Client: This site puts greasy patches right beside charges of both signs, so a binder has to cover the one without burying or clashing with the other. The target is the large ribosomal subunit protein uL30m from Zymoseptoria tritici, and the binder is an 83-residue minibinder.
Target sequence: MAYFRITLLRSAIGLPEKTSGVLRALGLRKRLTTVYQPVTPSIAGQVFAVKELVDVQEVDRALTDQEMKELRRPDPGFYVESRAKDLRKEL
Starting design: SPEEAQAIIIVLTIFIIMVKNGEAEKLPARLARARREMEKAGLSSPEVQEALDRIERVIRTAPSPETLDRELSALAEEWMRRQ

Here is the predicted structure of the unmutated complex.
């Protein structure tokens, strides 16, 4: 089953309650938090409604909590560079 | 049909995501996969075929990722209004 990997990029502060409600329904509470949601019509419509606030990727499976930690390590530049090297190596 | 509209919205959302991710060059292959998946699900009416042909035309003719985003988003809005 395919999933949307969704990361909130921008704060919902000052946005209409409808938009904040959509983010809440997707499980997006804090900026830079990542969740996985199944690819369904309801979720697709919600993602479209907030597409300017989020980063989304279609993936074949939801990652485990440990895998997510390895992808979202706290933001020192060296961690980001290391991950980019790994992606380039795989390409 | 509502089931068909829902499937088209899913396809469009996936493609908009791929454009935002810099994966626009992969859209033709993903569309071919989406056509096969929808045919297997019995979602192959003339209305669905026309929608997929419109999406294919946008992918083939858009001059930039920004135009792709704009055109695919407009199609998604059109299909969401039909629900």
């Amino acid at each position: 089953m395919a999933y949307f990997r969704i990361t909130l990029l921008r704060s919902a502060i000052g946005l209409p309650e409808k938009t904040s409600g959509v983010l809440r329904a997707l499980g997006l509470r804090k900026r830079l938090t990542t969740v996985y949601q199944p690819v369904t019509p309801s979720i697709a419509g919600q993602v479209f409604a907030v597409k300017e606030l989020v980063d989304v990727q279609e993936v074949d499976r939801a990652l485990t909590d440990q895998e997510m930690k390895e992808l979202r390590r706290p933001d020192p530049g060296f961690y980001v560079e290391s991950r980019a090297k790994d992606l380039r190596k795989e390409l | 049909s509502p089931e068909e509209a829902q499937a088209i919205i899913i396809v469009l959302t996936i493609f908009i995501i791929m454009v935002k991710n810099g994966e626009a060059e992969k859209l033709p292959a993903r569309l071919a996969r989406a056509r096969r998946e929808m045919e297997k699900a019995g979602l192959s009416s003339p209305e669905v075929q026309e929608a997929l042909d419109r999406i294919e035309r946008v992918i083939r003719t858009a001059p930039s990722p920004e135009t792709l985003d704009r055109e695919l988003s407009a199609l998604a809005e059109e299909w969401m209004r039909r629900q």
How does the starting design approach the problem?

Consultant: Mostly through helix 1. I10, T13, I14, I16 and I17 cover nonpolar parts of the target around F4, P41, A44, V47, F48 and V56, while N21 hydrogen-bonds to the backbone of V56. Helix 4 adds contacts to target F48 and K51, and R30 on helix 2 forms a salt bridge with target E58. Nobody has measured any of this binding: the structures and the outcomes alike are computed predictions.

Client: The first candidate is R33->K, on helix 2. How does it fare?

Consultant: Predicted binding is essentially unchanged, so the working design stays as it is. Neither arginine nor lysine holds a steady contact with the target here. The positive charge is also kept, which probably explains why so little happens.

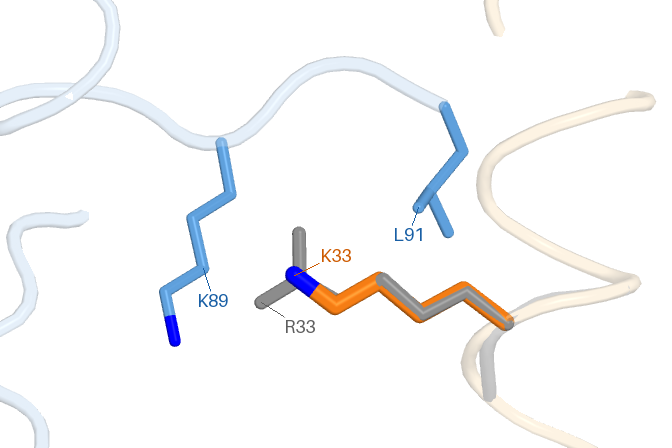
Close-up of R33->K near target residues K89 and L91, with the old side chain in gray, the new one in orange and the target in blue. Dashes in these pictures mark polar contacts in a single prediction; the description keeps to bonds found in a majority of the models.

Client: Next come two replacements on helix 4, D69->E/A76->K. What do they do?

Consultant: Predicted binding is reduced, and the working design is kept. Before the change, D69 pairs with target K51 and A76 rests against target F48. With both replacements, the model no longer settles on a trustworthy placement. Lysine puts a charge where a small nonpolar side chain met an aromatic ring, a likely handicap, but the pair can't be separated.

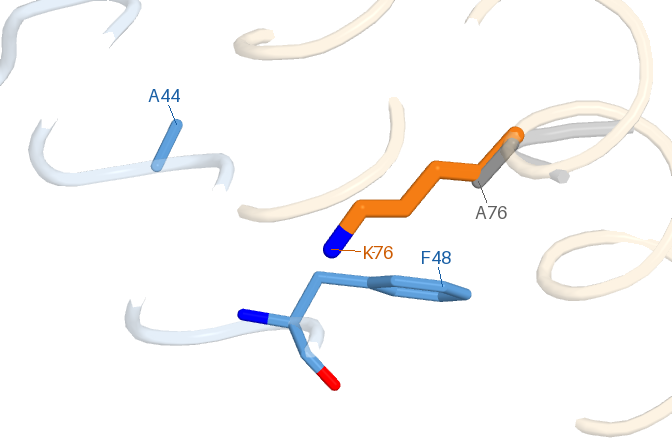
Close-up of A76->K near target residues A44 and F48.

Client: What about T13->V/N21->L, both on helix 1?

Consultant: Predicted affinity comes out about level, so nothing is carried forward. V13 still covers target A44 and now meets F48 instead of V47, and I10 also reaches V39. L21, however, loses the hydrogen bond to the backbone of V56 and makes only slight contact with D55 and V56. A gain at one position may be offsetting a loss at the other, though this candidate alone can't show it.

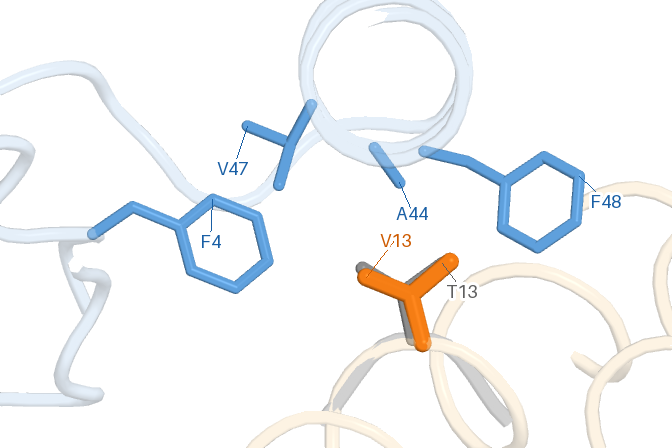
Close-up of T13->V near target residues F4, A44, V47 and F48.

Client: And T13->A/I14->Y, neighbors on the same helix?

Consultant: Predicted affinity is lower, and the working design stands. T13 had been touching target A44 and V47, and I14 had been touching F4 and E58. No reliable pose emerges for the new pair. Alanine is smaller than threonine and offers less surface to A44 and V47, which may contribute; the share due to Y14 is unknown.

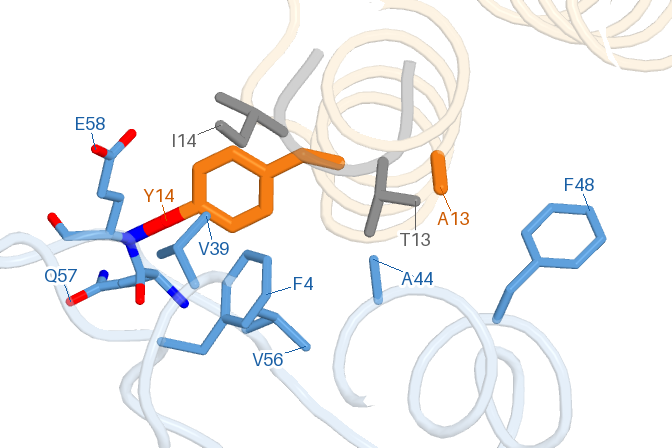
Close-up of T13->A and I14->Y near target residues F4, V39, A44, F48, V56, Q57 and E58.

Client: How does I9->M/I16->Q do, again on helix 1?

Consultant: It does worse: predicted binding is reduced and neither replacement is kept. I9 had no steady contact to lose, but I16 sat against target F48. The modelled pose is now uncertain. A polar amide is a poorer partner than isoleucine for that aromatic ring, so Q16 is the likelier problem, though the two were not tried apart.

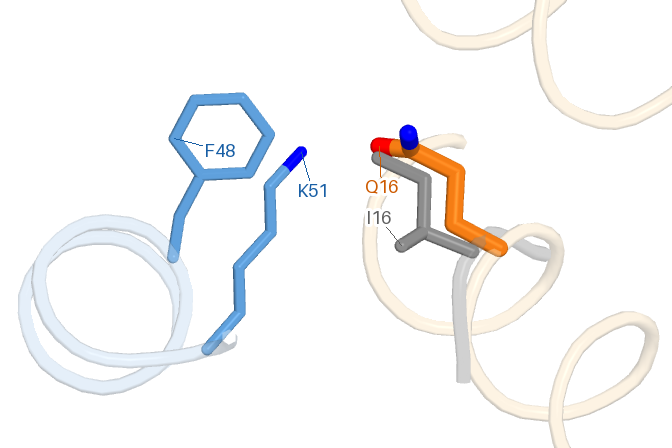
Close-up of I16->Q near target residues F48 and K51.

Client: K20->R is a single replacement near the end of helix 1. Does it matter?

Consultant: Yes, predicted binding is reduced, and K20 stays. The lysine lies alongside target K51, whereas the arginine version gives no dependable pose. Both side chains are positively charged, so charge alone doesn't account for the drop, and the contacts don't explain it further.

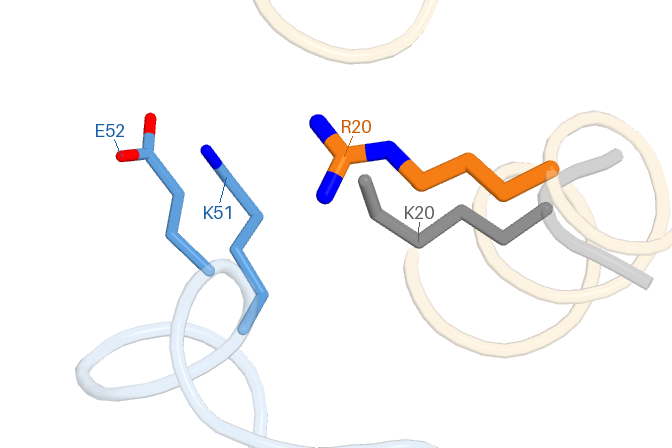
Close-up of K20->R near target residues K51 and E52.

Client: On helix 4, what follows from S73->M/E77->L?

Consultant: A drop in predicted affinity, so the working design is unchanged. S73 touches target F48 and hydrogen-bonds to K51, and E77 also touches F48. With the replacements, the interface is no longer modelled with confidence. Methionine brings a nonpolar side chain next to the charged K51 in place of a polar one, which may hurt, but L77 changes at the same time.

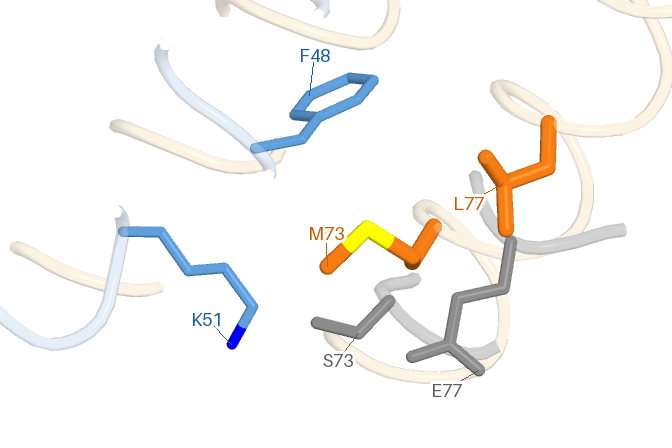
Close-up of S73->M and E77->L near target residues F48 and K51.

Client: Then I14->A/I16->D, back on helix 1?

Consultant: Predicted binding is reduced here too, and both isoleucines remain. I14 had covered target F4 and E58, and I16 had covered F48; the new version has no trustworthy placement. Aspartate sets a negative charge against a nonpolar aromatic surface, a probable cost, while A14 simply has less side chain to offer. Their shares can't be divided.

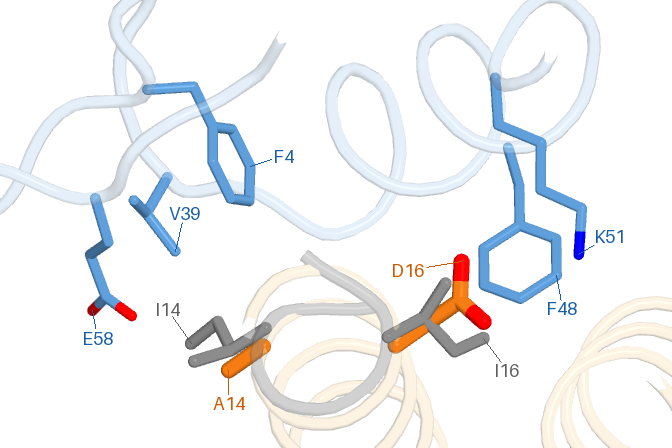
Close-up of I14->A and I16->D near target residues F4, V39, F48, K51 and E58.

Client: The next candidate is I9->Q/T13->V. What is its outcome?

Consultant: Predicted binding is greatly improved, and this becomes the working design, with Q9 and V13 carried forward. Q9 gains a hydrogen bond to the backbone of target P41, where I9 had no steady contact. V13 keeps A44 but not V47, and K20 now forms a salt bridge with target E52. Valine's nonpolar side chain suits A44, but which replacement earns the gain is still open.

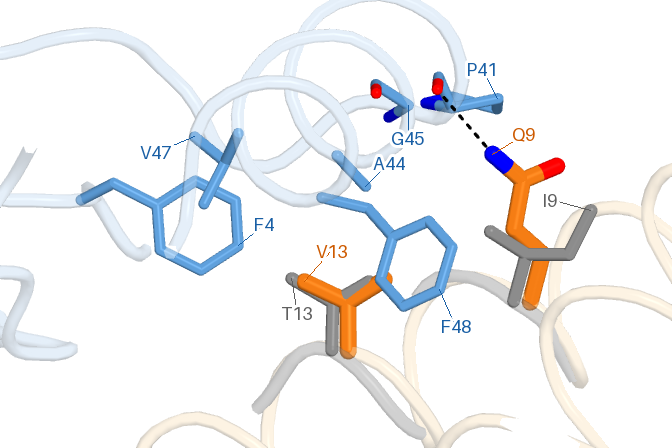
Close-up of I9->Q and T13->V near target residues F4, P41, A44, G45, V47 and F48.

Client: On that background, how does I10->F/I17->M fare?

Consultant: Much worse: predicted affinity is far lower, and both isoleucines are kept. I10 had been touching target V39, T40 and P41, and I17 had been touching F4 and V56. Neither new side chain has a reliable modelled position. Phenylalanine is bulkier than isoleucine and may not fit, but M17 could share the blame.

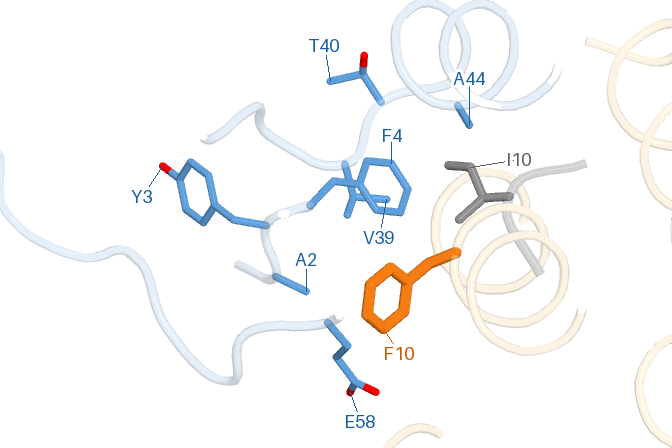
Close-up of I10->F near target residues A2, Y3, F4, V39, T40, A44 and E58.

Client: K20->R returns, now as K20->R/S73->M. Does the new background help?

Consultant: No, predicted binding is greatly reduced, and the working design holds. This time the pose is clear. R20 keeps both the contact with target K51 and the salt bridge with E52, and M73 touches F48 and K51 but loses serine's hydrogen bond to K51. V13 even gains F48. With so much preserved, the contacts don't explain a drop of this size.

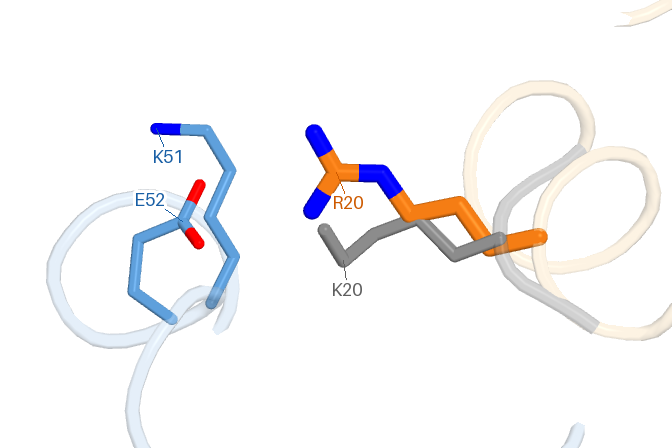
Close-up of K20->R near target residues K51 and E52.

Client: What if the side chain at position 10 changes only in shape, with I10->L?

Consultant: Predicted affinity is lower, and I10 stays. Leucine keeps its contact with target V39 but gives up T40 and P41, and nearby I14 loses E58. Leucine is as nonpolar as isoleucine, so the difference in branching is the likely cause.

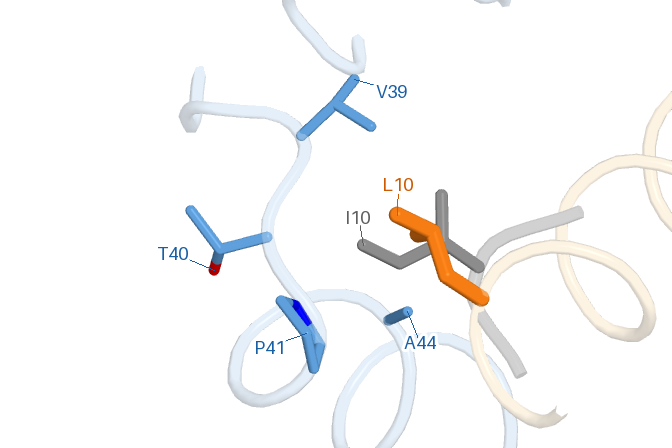
Close-up of I10->L near target residues V39, T40, P41 and A44.

Client: How about E77->I/M80->G, toward the end of helix 4?

Consultant: Predicted binding is about the same, so neither is adopted. I77 still touches target F48, while G80, with no side chain to speak of, leaves it. The Q9 hydrogen bond to P41 and the K20 salt bridge with E52 also disappear from the model. Those losses would suggest a penalty, and the contacts don't show why none is predicted.

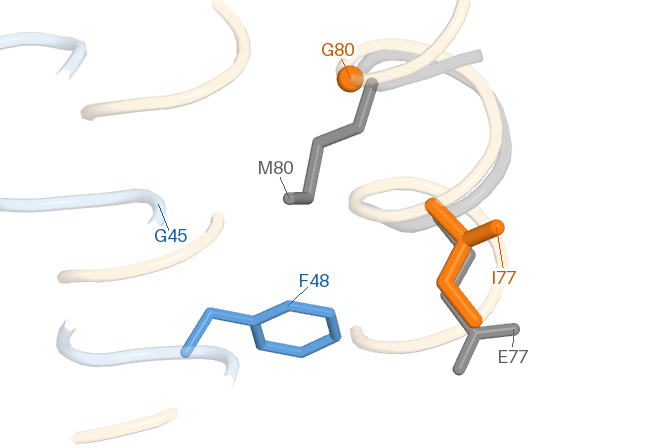
Close-up of E77->I and M80->G near target residues G45 and F48.

Client: Now Q9->I, which puts the original residue back. What happens?

Consultant: Predicted binding is improved, and I9 is carried forward. The hydrogen bond to the backbone of P41 goes, I9 has no steady contact, and R33 gains a salt bridge with target E58. The contacts don't fully explain the gain, but the comparison is useful: the working design now differs from the starting one only by V13, so T13->V is predicted to help on its own. It also suggests that N21->L had been cancelling that benefit earlier.

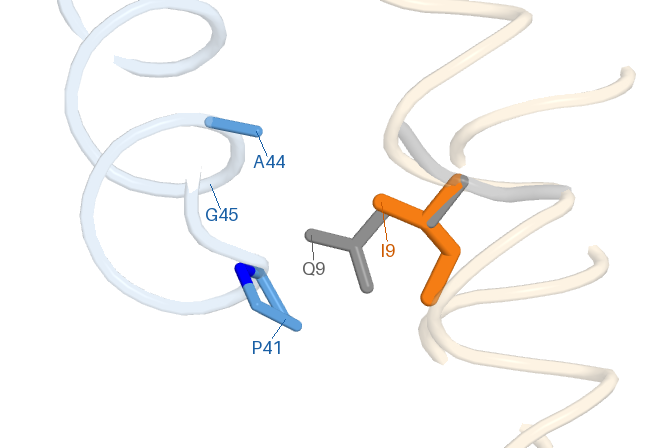
Close-up of Q9->I near target residues P41, A44 and G45.

Client: And S73->Q, alone on helix 4?

Consultant: There is no real change in predicted affinity, and S73 stays. Q73 touches target F48 and K51 without serine's hydrogen bond, and V13 gains F48. D69 loses its salt bridge with K51, but also its unfavorable closeness to E52, which has the same charge. Glutamine is still polar beside K51, which may be why it is tolerated.

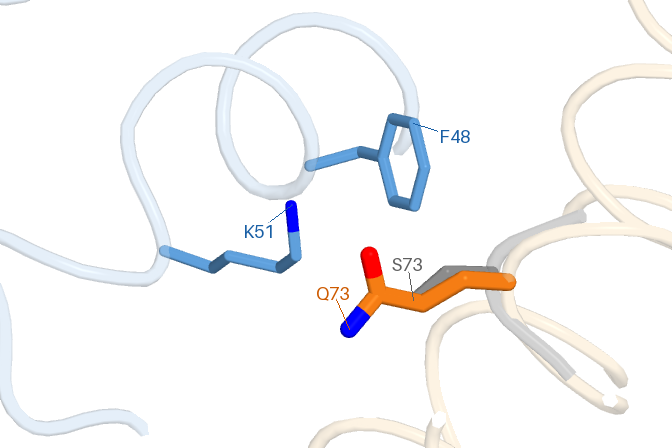
Close-up of S73->Q near target residues F48 and K51.

Client: What does I10->W/S73->W do, with one tryptophan on each of two helices?

Consultant: Predicted binding is greatly reduced, and both original residues are kept. I10 had been against target T40 and P41, and S73 had been touching F48 and bonded to K51. The model finds no dependable arrangement for the tryptophans. Their bulk is the likely difficulty, though either one could be responsible.

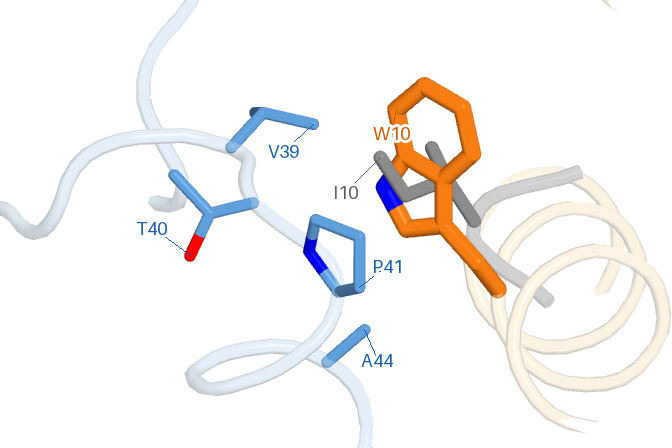
Close-up of I10->W near target residues V39, T40, P41 and A44.

Client: Then I14->R/A76->Y, on helices 1 and 4?

Consultant: Predicted affinity is higher, and both replacements are carried forward. I14 had touched target F4 and E58; R14 forms a salt bridge with E58, hydrogen-bonds to the backbone of R88 and lies against L91. Y76 still covers F48, as alanine did. The whole pose shifts: I9 gains P41, while R30 and R33 lose their salt bridges with E58 and M80 leaves F48. Opposite charges at R14 and E58 plausibly help, but the credit belongs to the pair.

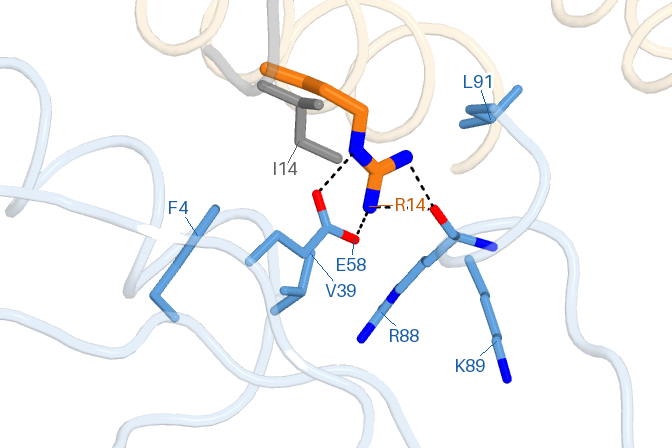
Close-up of I14->R near target residues F4, V39, E58, R88, K89 and L91.

Client: Which design is best overall?

Consultant: This last one, which carries T13->V, I14->R and A76->Y. Its predicted binding is far better than that of the starting design, and its interface is modelled with confidence.
Final design: SPEEAQAIIIVLVRFIIMVKNGEAEKLPARLARARREMEKAGLSSPEVQEALDRIERVIRTAPSPETLDRELSALYEEWMRRQ

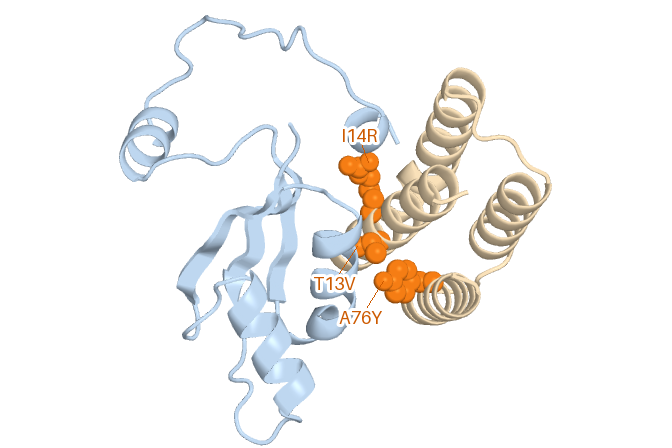
The whole final complex, with the target in pale blue, the binder in pale orange and the side chains that differ from the start as orange spheres.

Client: What does this target want from a binder?

Consultant: The predictions favor a nonpolar helix 1 with polar groups at chosen points. Position 10 wants isoleucine, against V39, T40, P41 and L91: leucine alone lowers predicted affinity, and phenylalanine and tryptophan do so in pairs. Position 13 wants valine, against A44. Position 16 should stay nonpolar against F48, since the pairs containing glutamine or aspartate both fare worse. I17 is best kept, though methionine was only tried alongside another replacement.

Client: And the polar positions?

Consultant: Keep K20, near K51 and E52, because arginine alone is predicted to be worse. Keep N21 for its hydrogen bond to the backbone of V56, with some doubt, as leucine was never isolated. Arginine at 14 looks well suited to E58 and the end of the target chain, and tyrosine at 76 to F48, but those two arrived together. At 73, a polar side chain seems best beside K51: serine and glutamine score alike, while methionine and tryptophan appear only in poorer pairs.

Client: What should a designer avoid?

Consultant: Charged or polar side chains facing F48 from position 16, and extra bulk at position 10. It is also unwise to count contacts as proof: Q9 gained a hydrogen bond, yet isoleucine is predicted to be better there.